# Reading the interface between a minibinder and a leucine rich repeat variant

The binder covers a mostly helical surface near the C-terminus of its target, a leucine rich repeat variant from Actinomycetes. This surface mixes alanines and larger hydrophobic side chains with acidic residues and short loops.

Target sequence: MDTPPDVLERLVRAHGDVTHIRPLLVEHPNFPRHALRTLVDEPSPHVQRLALQDLELPVTALQRLAAASESSLRRGVARHPKITDVLLEQLLSDPDFYVADAAAANPALRPIRMYQILADANL

Starting minibinder, 83 residues: DSKKEREKEIKERTKRAFKVFKDRTEEVEDDADVDRLFAEFLKELAAEMGGESEEERKLAREHAMRLFTIYKRFREWNRKLRQ

The predicted pose of the binder on its target:
């Protein structure tokens, strides 16, 4: 009747590249939420991105995803509500416009930093 | 690494131009007016960068758009402080 948690996790790892299936698996009530962070170690960026749904993702995992070659992963970190100030500053300077813009829009960006970025005291 | 230094130069030129726009619009109350003035600023920036490569012009535009994202958020935050 209900799909066991370990089966859902295996299906995500096996079929996480399929866009319409991924939400059905990770949004399932039986999906083991604690397993989300372990997805950061998966080879597929589509599966790795699911780890960002963990609002308590360890800083080391955020750091790893922020250094990923795939810009969609870096953008996901830039949008993460628990991003650190260090990572936010790093992603504000990301070469990909959409990553940098996502960092600029993140509520964690402190107003003093907004002021400093805008002021350019040495013009 | 001269590419990175060139990109830094383009970003600095863009930031300087953006500062003029920011100073002109600090007292503008209506955010719709600020949006319209930013569209005009982008046209001025594109003209200023007309001698640069397409990639450099794109970098300038994107950097300006990023600065504008931050500026609009800063304006909103300031509005809360005044109210």
């Amino acid at each position: 009747m209900d799909t066991p948690p370990d089966v859902l996790e295996r299906l995500v790892r096996a079929h996480g590249d399929v866009t319409h299936i991924r939400p059905l698996l990770v949004e399932h009530p039986n999906f083991p939420r604690h397993a989300l962070r372990t997805l950061v170690d998966e080879p597929s960026p589509h599966v790795q991105r699911l780890a960002l749904q963990d609002l308590e993702l360890p800083v080391t995992a955020l750091q790893r995803l922020a250094a990923a070659s795939e810009s969609s992963l870096r953008r996901g970190v830039a949008r993460h509500p628990k991003i650190t100030d260090v990572l936010l500053e790093q992603l504000l300077s990301d070469p990909d416009f959409y990553v940098a813009d996502a960092a600029a829009a993140n509520p964690a960006l402190r107003p003093i930093r907004m002021y400093q970025i805008l002021a350019d005291a040495n013009l | 690494d001269s590419k990175k230094e060139r990109e830094k130069e383009i970003k600095e030129r863009t930031k300087r131009a953006f500062k003029v726009f920011k100073d002109r619009t600090e007292e503008v109350e209506d955010d719709a007016d600020v949006d319209r003035l930013f569209a005009e600023f982008l046209k001025e920036l594109a003209a200023e960068m007309g001698g640069e490569s397409e990639e450099e012009r794109k970098l300038a535009r994107e950097h300006a758009m990023r600065l504008f994202t931050i500026y609009k958020r800063f304006r909103e935050w300031n509005r809360k402080l005044r109210q």

All structures and outcomes described here are predicted by computation, and none has been measured in the laboratory. Each variant is made from, and compared with, the best design so far, called the parent. Mutations always refer to the binder.

## Binder helices 1 and 3

Q: What happens with p.Ile70Val, in the middle of helix 3?

A: The modelled interface is essentially unchanged, and the parent stays. Binder Ile70 rests against target Ala104, Met114, Ile117 and Leu118. Valine, one carbon smaller, keeps all but Ala104, and binder Arg73 also loses its hydrogen bond to that alanine's backbone. The remaining contacts seem to suffice.

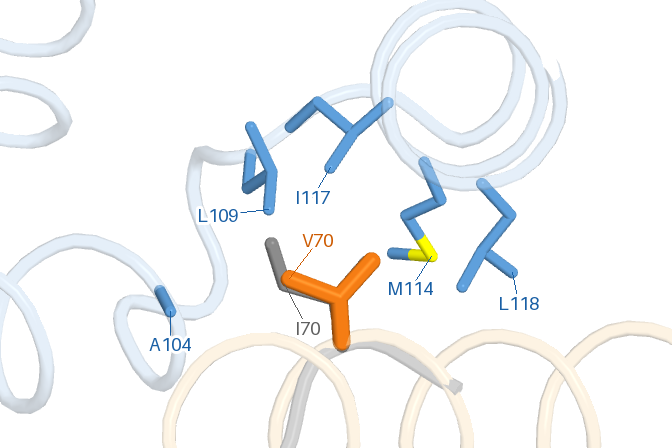
The p.Ile70Val site, with the old side chain in gray, the new one in orange and target residues, including Ala104, Met114, Ile117 and Leu118, in blue. Dashes in these pictures mark polar contacts in a single prediction; the text goes by what most predictions agree on, which may be fewer bonds.

Q: How does p.Lys15Asn, on helix 1, compare?

A: The modelled interface improves greatly, and this variant becomes the parent. Lysine lies against target Asp120, whereas the shorter, neutral asparagine meets Ala121. Binder Phe18, Lys22 and Leu67 all gain contact with target Leu123. In exchange, binder Lys22 and Tyr71 leave target Leu118, and binder Arg66 loses its hydrogen bond to the backbone of target Leu92. The benefit may come from this wider rearrangement, which covers the target's hydrophobic terminal residue.

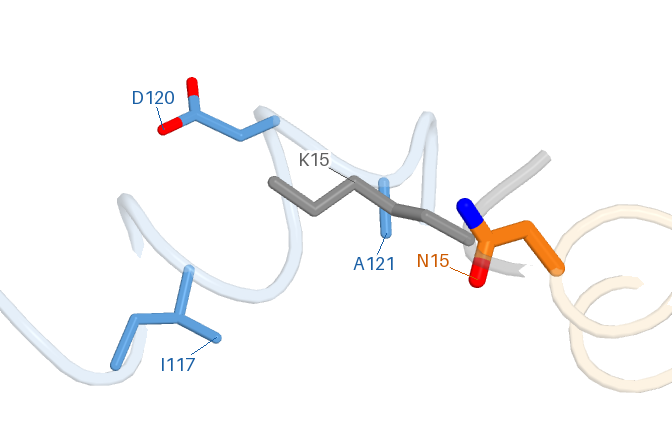
Mutation p.Lys15Asn beside target Ile117, Asp120 and Ala121.

Q: What is the effect of p.Glu62Val, on helix 3?

A: This variant is inferior by the score and is set aside. Both glutamate and valine touch target Phe97, so the contacts do not explain the decline. A hydrophobic side chain is not automatically the better neighbour for an aromatic ring.

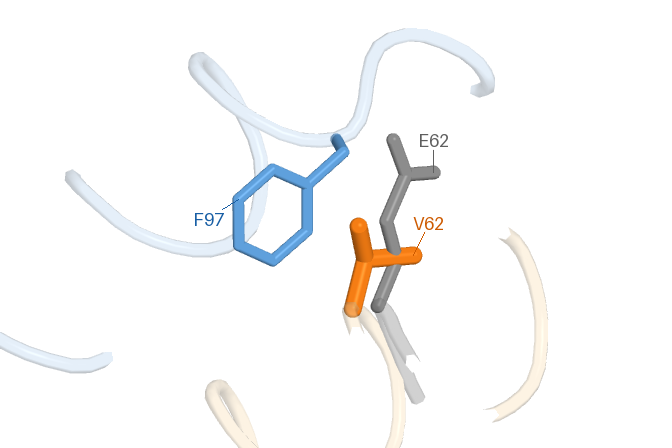
Mutation p.Glu62Val next to target Phe97.

Q: What follows from p.Arg66Met + p.Trp77Ile, both on helix 3?

A: The score hardly moves, so neither mutation is kept. At position 66, arginine only grazes the target around Leu92, Phe97 and Asp101, and methionine does likewise. At position 77, isoleucine preserves tryptophan's contact with target Pro111 and adds Met114, with no evident net benefit.

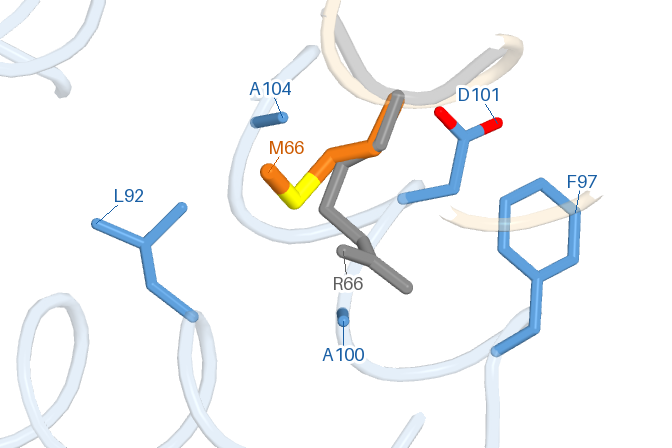
Mutation p.Arg66Met among target Leu92, Phe97, Ala100, Asp101 and Ala104.

## The surface around target Ala104 and Met114

Q: How does the interface respond to p.Arg73Leu, on helix 3?

A: It deteriorates sharply in the model, and arginine stays. Binder Arg73 forms hydrogen bonds to the backbone of target Ala104 and Asn106 while lying against Ala105 and Met114. Leucine touches target Leu109 and Met114, but its side chain cannot donate a hydrogen bond. Leaving those backbone groups without a partner is the likely cost.

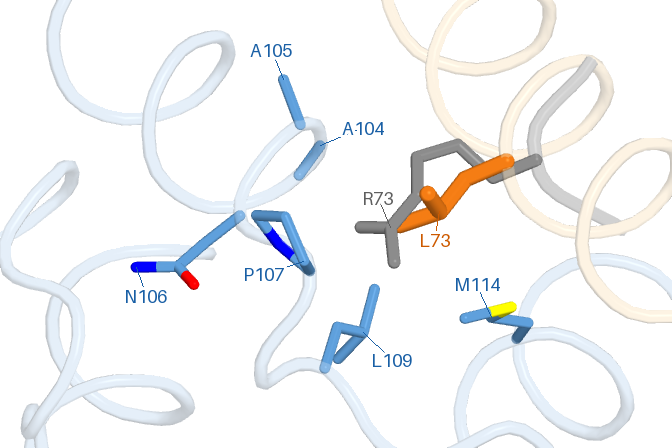
Mutation p.Arg73Leu with target Ala104, Ala105, Asn106, Leu109 and Met114.

Q: Where does p.Asn15Val + p.Ile70Phe rank?

A: It is far inferior by the score and is dropped. In the parent, binder Asn15 meets target Ala121, and binder Ile70 fits among target Ala104, Met114, Ile117 and Leu118. The variant cannot be placed reliably on the target, so its contacts are unknown. Phenylalanine may be too bulky here, but neither mutation is tested alone.

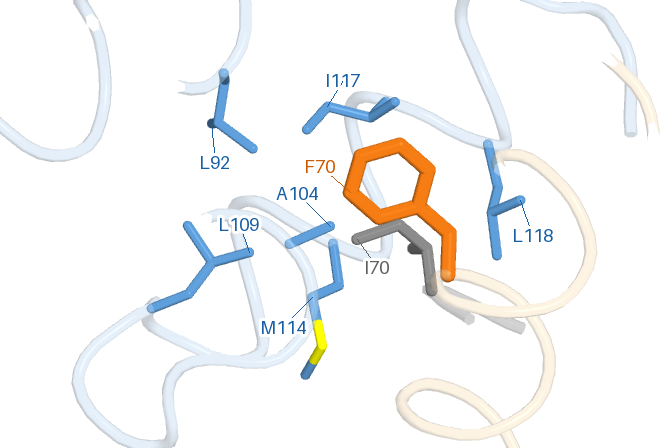
Mutation p.Ile70Phe amid target Ala104, Met114, Ile117 and Leu118.

Q: What does p.Arg73Ile do?

A: The modelled interface deteriorates severely, and the parent is retained. No dependable binding arrangement emerges. Like leucine, isoleucine has no polar group to replace arginine's hydrogen bonds to the target backbone, which supports the inference that position 73 needs a donor.

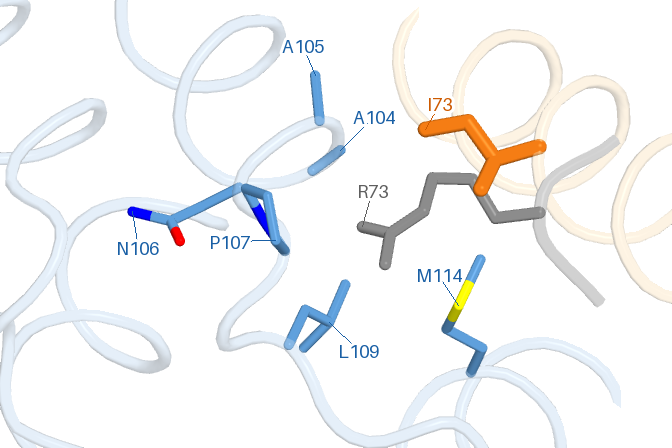
Mutation p.Arg73Ile near target Ala104, Ala105, Asn106 and Met114.

Q: How do the adjacent mutations p.Arg73Leu + p.Phe74Tyr fare?

A: By the score the pair is far inferior, and it is discarded. Binder Leu73 touches target Ala105 and Met114 but lacks arginine's hydrogen bonds. Binder Tyr74 keeps phenylalanine's contacts with target Tyr115 and Leu118 and loses Met114, while binder Arg66 regains its bond to the backbone of target Leu92. Since p.Arg73Leu is very costly alone, this result says little about tyrosine.

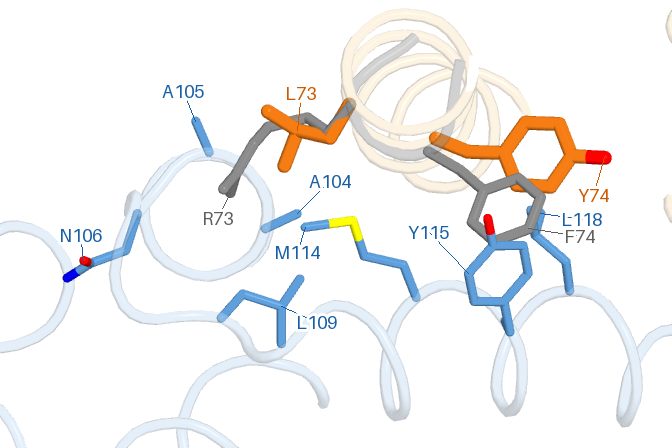
Mutations p.Arg73Leu + p.Phe74Tyr with target Ala105, Met114, Tyr115 and Leu118.

## Binder loops and the helical face

Q: What comes of p.Gly50Ala, in a binder loop?

A: The variant scores about level with the parent and is not adopted. Alanine adds a methyl group and restricts the backbone, but neither residue makes lasting contact with the target.

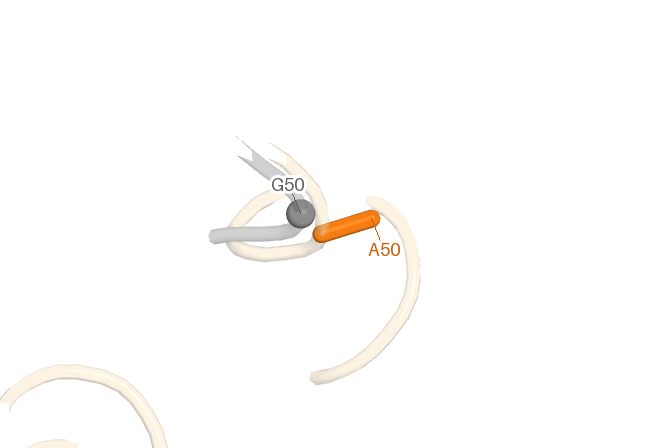
Mutation p.Gly50Ala, with no target residue near enough to be drawn.

Q: Back on helix 3, what is the result of p.Glu62Ser?

A: The modelled interface deteriorates, so glutamate remains. Serine still touches target Phe97, as valine does at this position. Because both a polar and a hydrophobic replacement fall short, glutamate's length or charge may matter, although the contacts do not show how.

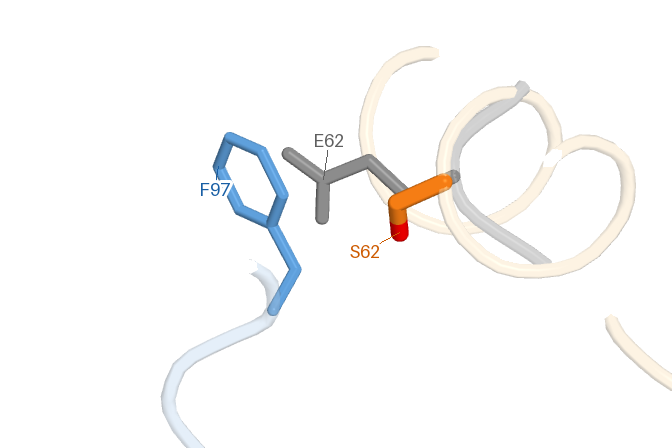
Mutation p.Glu62Ser beside target Phe97.

Q: How does p.Thr69Trp, on helix 3, turn out?

A: It is far inferior by the score and is not kept. Binder Thr69 forms a hydrogen bond with target Asp101 and sits close against Ala104 and Ala105. With tryptophan, the model finds no trustworthy placement. The large ring probably cannot fit where the helices approach so closely, and the hydroxyl that partners Asp101 is gone.

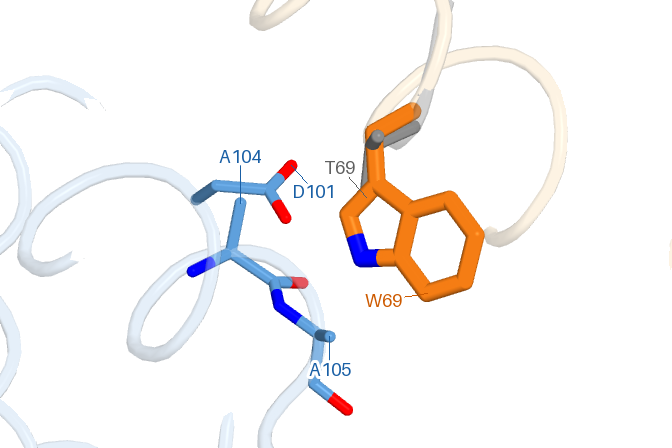
Mutation p.Thr69Trp facing target Asp101, Ala104 and Ala105.

Q: What happens across helices 1 and 3 with p.Asn15Leu + p.Leu67Met + p.Arg73Trp?

A: The modelled interface deteriorates greatly, and the parent stands. There, binder Asn15 touches target Ala121, binder Leu67 touches target Leu123, and binder Arg73 bonds to the target backbone. The variant's position is too uncertain to assign contacts. Losing arginine is a plausible cause, given the single mutations at 73, but the other changes may contribute.

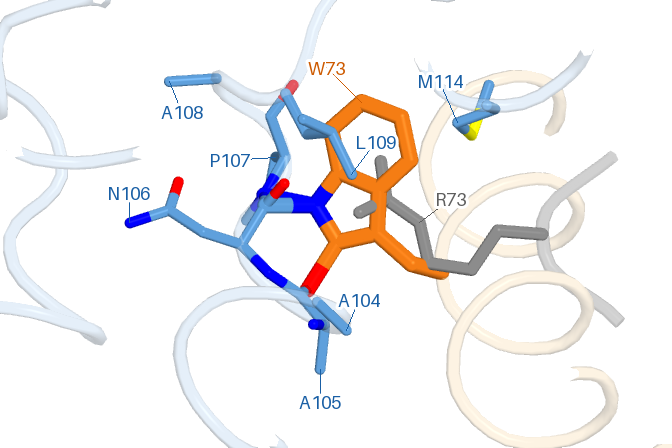
Mutation p.Arg73Trp near target Ala104 through Leu109 and Met114.

Q: How does the loop mutation p.Val28Ile compare?

A: It makes no appreciable difference to the score, and valine stays. Neither side chain consistently reaches the target, so the extra carbon presumably adds nothing to the interface.

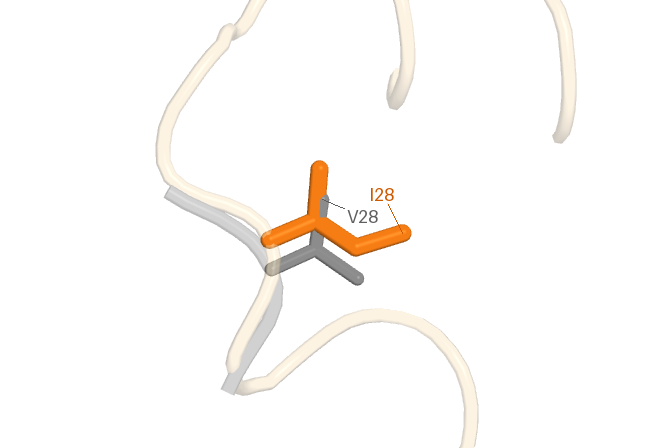
Mutation p.Val28Ile, with no target residue within drawing range.

## The target surface from Phe97 to Leu123

Q: What is the outcome of p.Phe74Leu + p.Asn78Glu, toward the end of helix 3?

A: The modelled interface improves, and both mutations pass into the new parent. Binder Leu74 keeps phenylalanine's contacts with target Met114, Tyr115 and Leu118 and adds Pro111. Binder Asn78 has no stable partner on the target, whereas the longer glutamate lies against Tyr115 and forms a hydrogen bond with it. Binder Trp77 also reaches that tyrosine, and binder Arg73 gains a bond to the backbone of target Leu109. A closer fit and the new polar contacts may both help, but the mutations' shares cannot be separated.

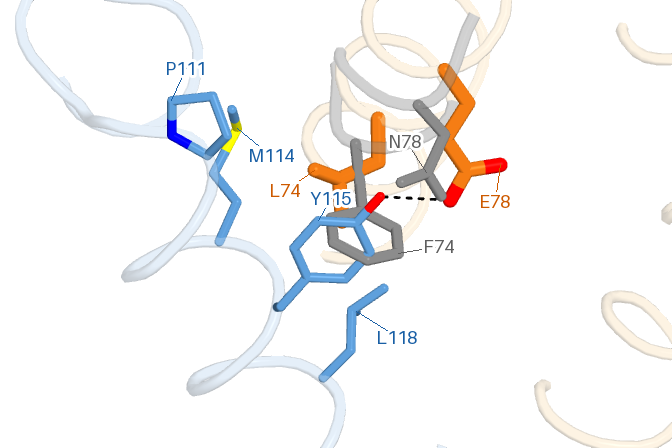
Mutations p.Phe74Leu + p.Asn78Glu with target Pro111, Met114, Tyr115 and Leu118.

Q: Where does p.Phe18Asp + p.Met65Phe + p.Glu78Ala stand?

A: This combination is far inferior by the score and is set aside. In the parent, Phe18 on helix 1 covers target Leu123, Met65 on helix 3 touches target Phe97, and binder Glu78 bonds to target Tyr115. No reliable complex is predicted for the variant. A charge beside leucine, a rigid ring replacing flexible methionine, or the missing hydrogen bond could each be responsible.

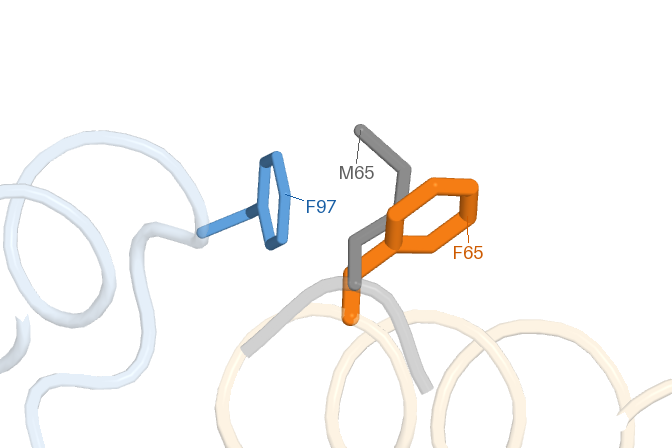
Mutation p.Met65Phe next to target Phe97.

Q: What does p.Ile70Arg do to the modelled interface?

A: It deteriorates drastically, and isoleucine is retained. Binder Ile70 occupies the nonpolar patch formed by target Ala104, Met114, Ile117 and Leu118, and with arginine the binder has no convincing placement. Burying a long, charged side chain there is probably too costly. Valine, which is tolerated, is compact and hydrophobic.

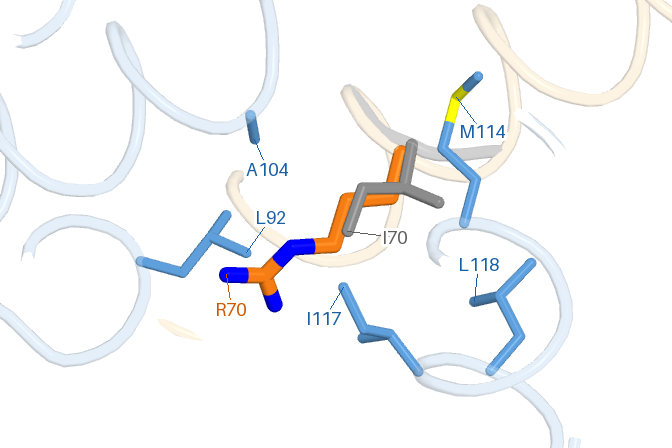
Mutation p.Ile70Arg among target Ala104, Met114, Ile117 and Leu118.

Q: How does p.Arg66Leu + p.Leu67Phe + p.Arg73His, all on helix 3, fare?

A: It is superior by the score and becomes the parent. Binder Leu66 touches target Ala100, as arginine does in the previous parent. At position 67, leucine reaches only target Leu123, while phenylalanine also spans Ile117, Leu118 and Ala121. Binder His73 keeps the hydrogen bond to the backbone of target Ala104 and the contacts with Ala105 and Met114, but gives up the bonds to Asn106 and Leu109.

Elsewhere, binder Thr69 settles against target Asp101, while binder Asn15 and Glu78 lose their packing against target Ala121 and Tyr115, respectively. Broader hydrophobic coverage may drive the gain while histidine preserves a donor at 73, but no variant isolates any of these mutations.

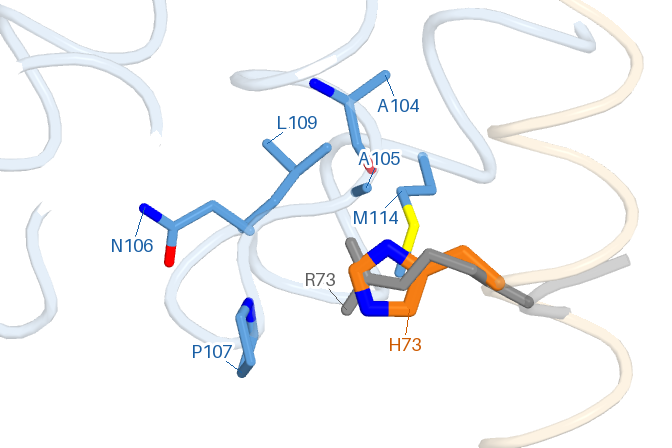
Mutation p.Arg73His with target Ala104, Ala105, Asn106, Leu109 and Met114.

Q: What results from p.Leu66Trp + p.Leu74Tyr?

A: The modelled interface is about as good as before, so the parent stays. Binder Trp66 extends leucine's contact with target Ala100 to Leu92, Ala104 and Ile117, and bonds to the Ala100 backbone. Binder Tyr74 keeps target Met114, Tyr115 and Leu118 but loses Pro111. Binder Phe67 also loses target Leu118, and binder Glu78 loses its bond to target Tyr115. The gains and losses may cancel.

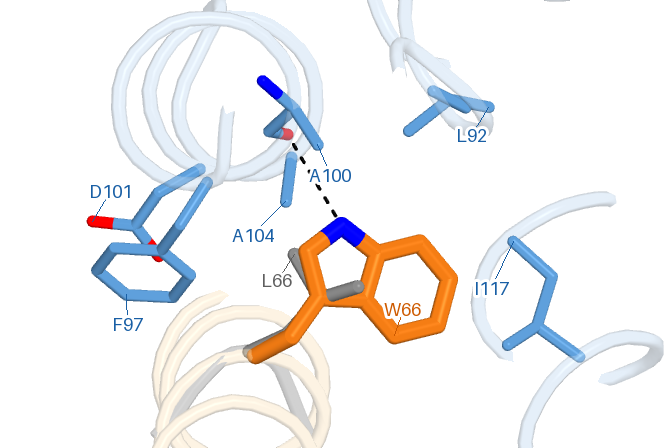
Mutation p.Leu66Trp among target Leu92, Ala100, Ala104 and Ile117.

## The whole interface

The best design overall carries p.Lys15Asn + p.Arg66Leu + p.Leu67Phe + p.Arg73His + p.Phe74Leu + p.Asn78Glu. It is far superior to the start by the score, and its interface is predicted with confidence.

Final sequence: DSKKEREKEIKERTNRAFKVFKDRTEEVEDDADVDRLFAEFLKELAAEMGGESEEERKLAREHAMLFFTIYKHLREWERKLRQ

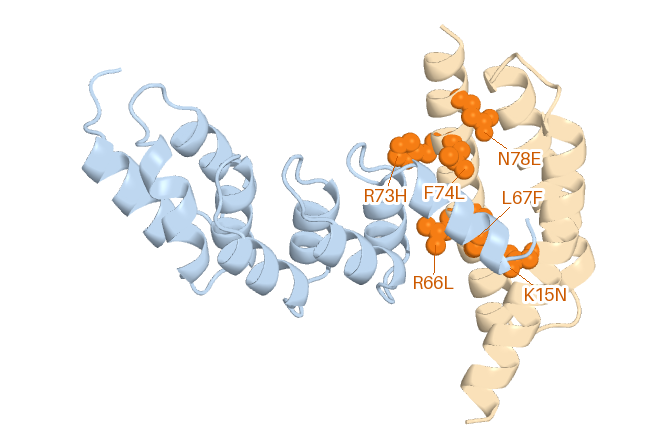
The final complex, with the target in pale blue, the binder in pale orange and side chains that differ from the start as orange spheres.

The predictions favor a binder whose helix 3 lays hydrophobic side chains over target Met114, Ile117 and Leu118. Binder position 70 suits a compact isoleucine or valine, flanked in the best design by Phe67 and Leu74. On helix 1, Phe18, Lys19 and Lys22 gather around target Leu123, and asparagine is strongly preferred to lysine at 15.

Around that core, the predictions favor well-placed polar groups: a small threonine at 69 for target Asp101, and a donor such as arginine or histidine at 73 for the target backbone near Ala104. Glutamate at 78, introduced together with Leu74, partners target Tyr115. At the edges, binder Glu62 and Met65 meet target Phe97, and binder Trp77 covers target Pro111. Position 66 appears to accept varied side chains, at least in combinations.

The changes to avoid, by these predictions, are arginine at 70, tryptophan at 69, a purely aliphatic side chain at 73, and shortening Glu62 to valine or serine. Conservative changes at loop positions 28 and 50, away from the target, offer no predicted gain.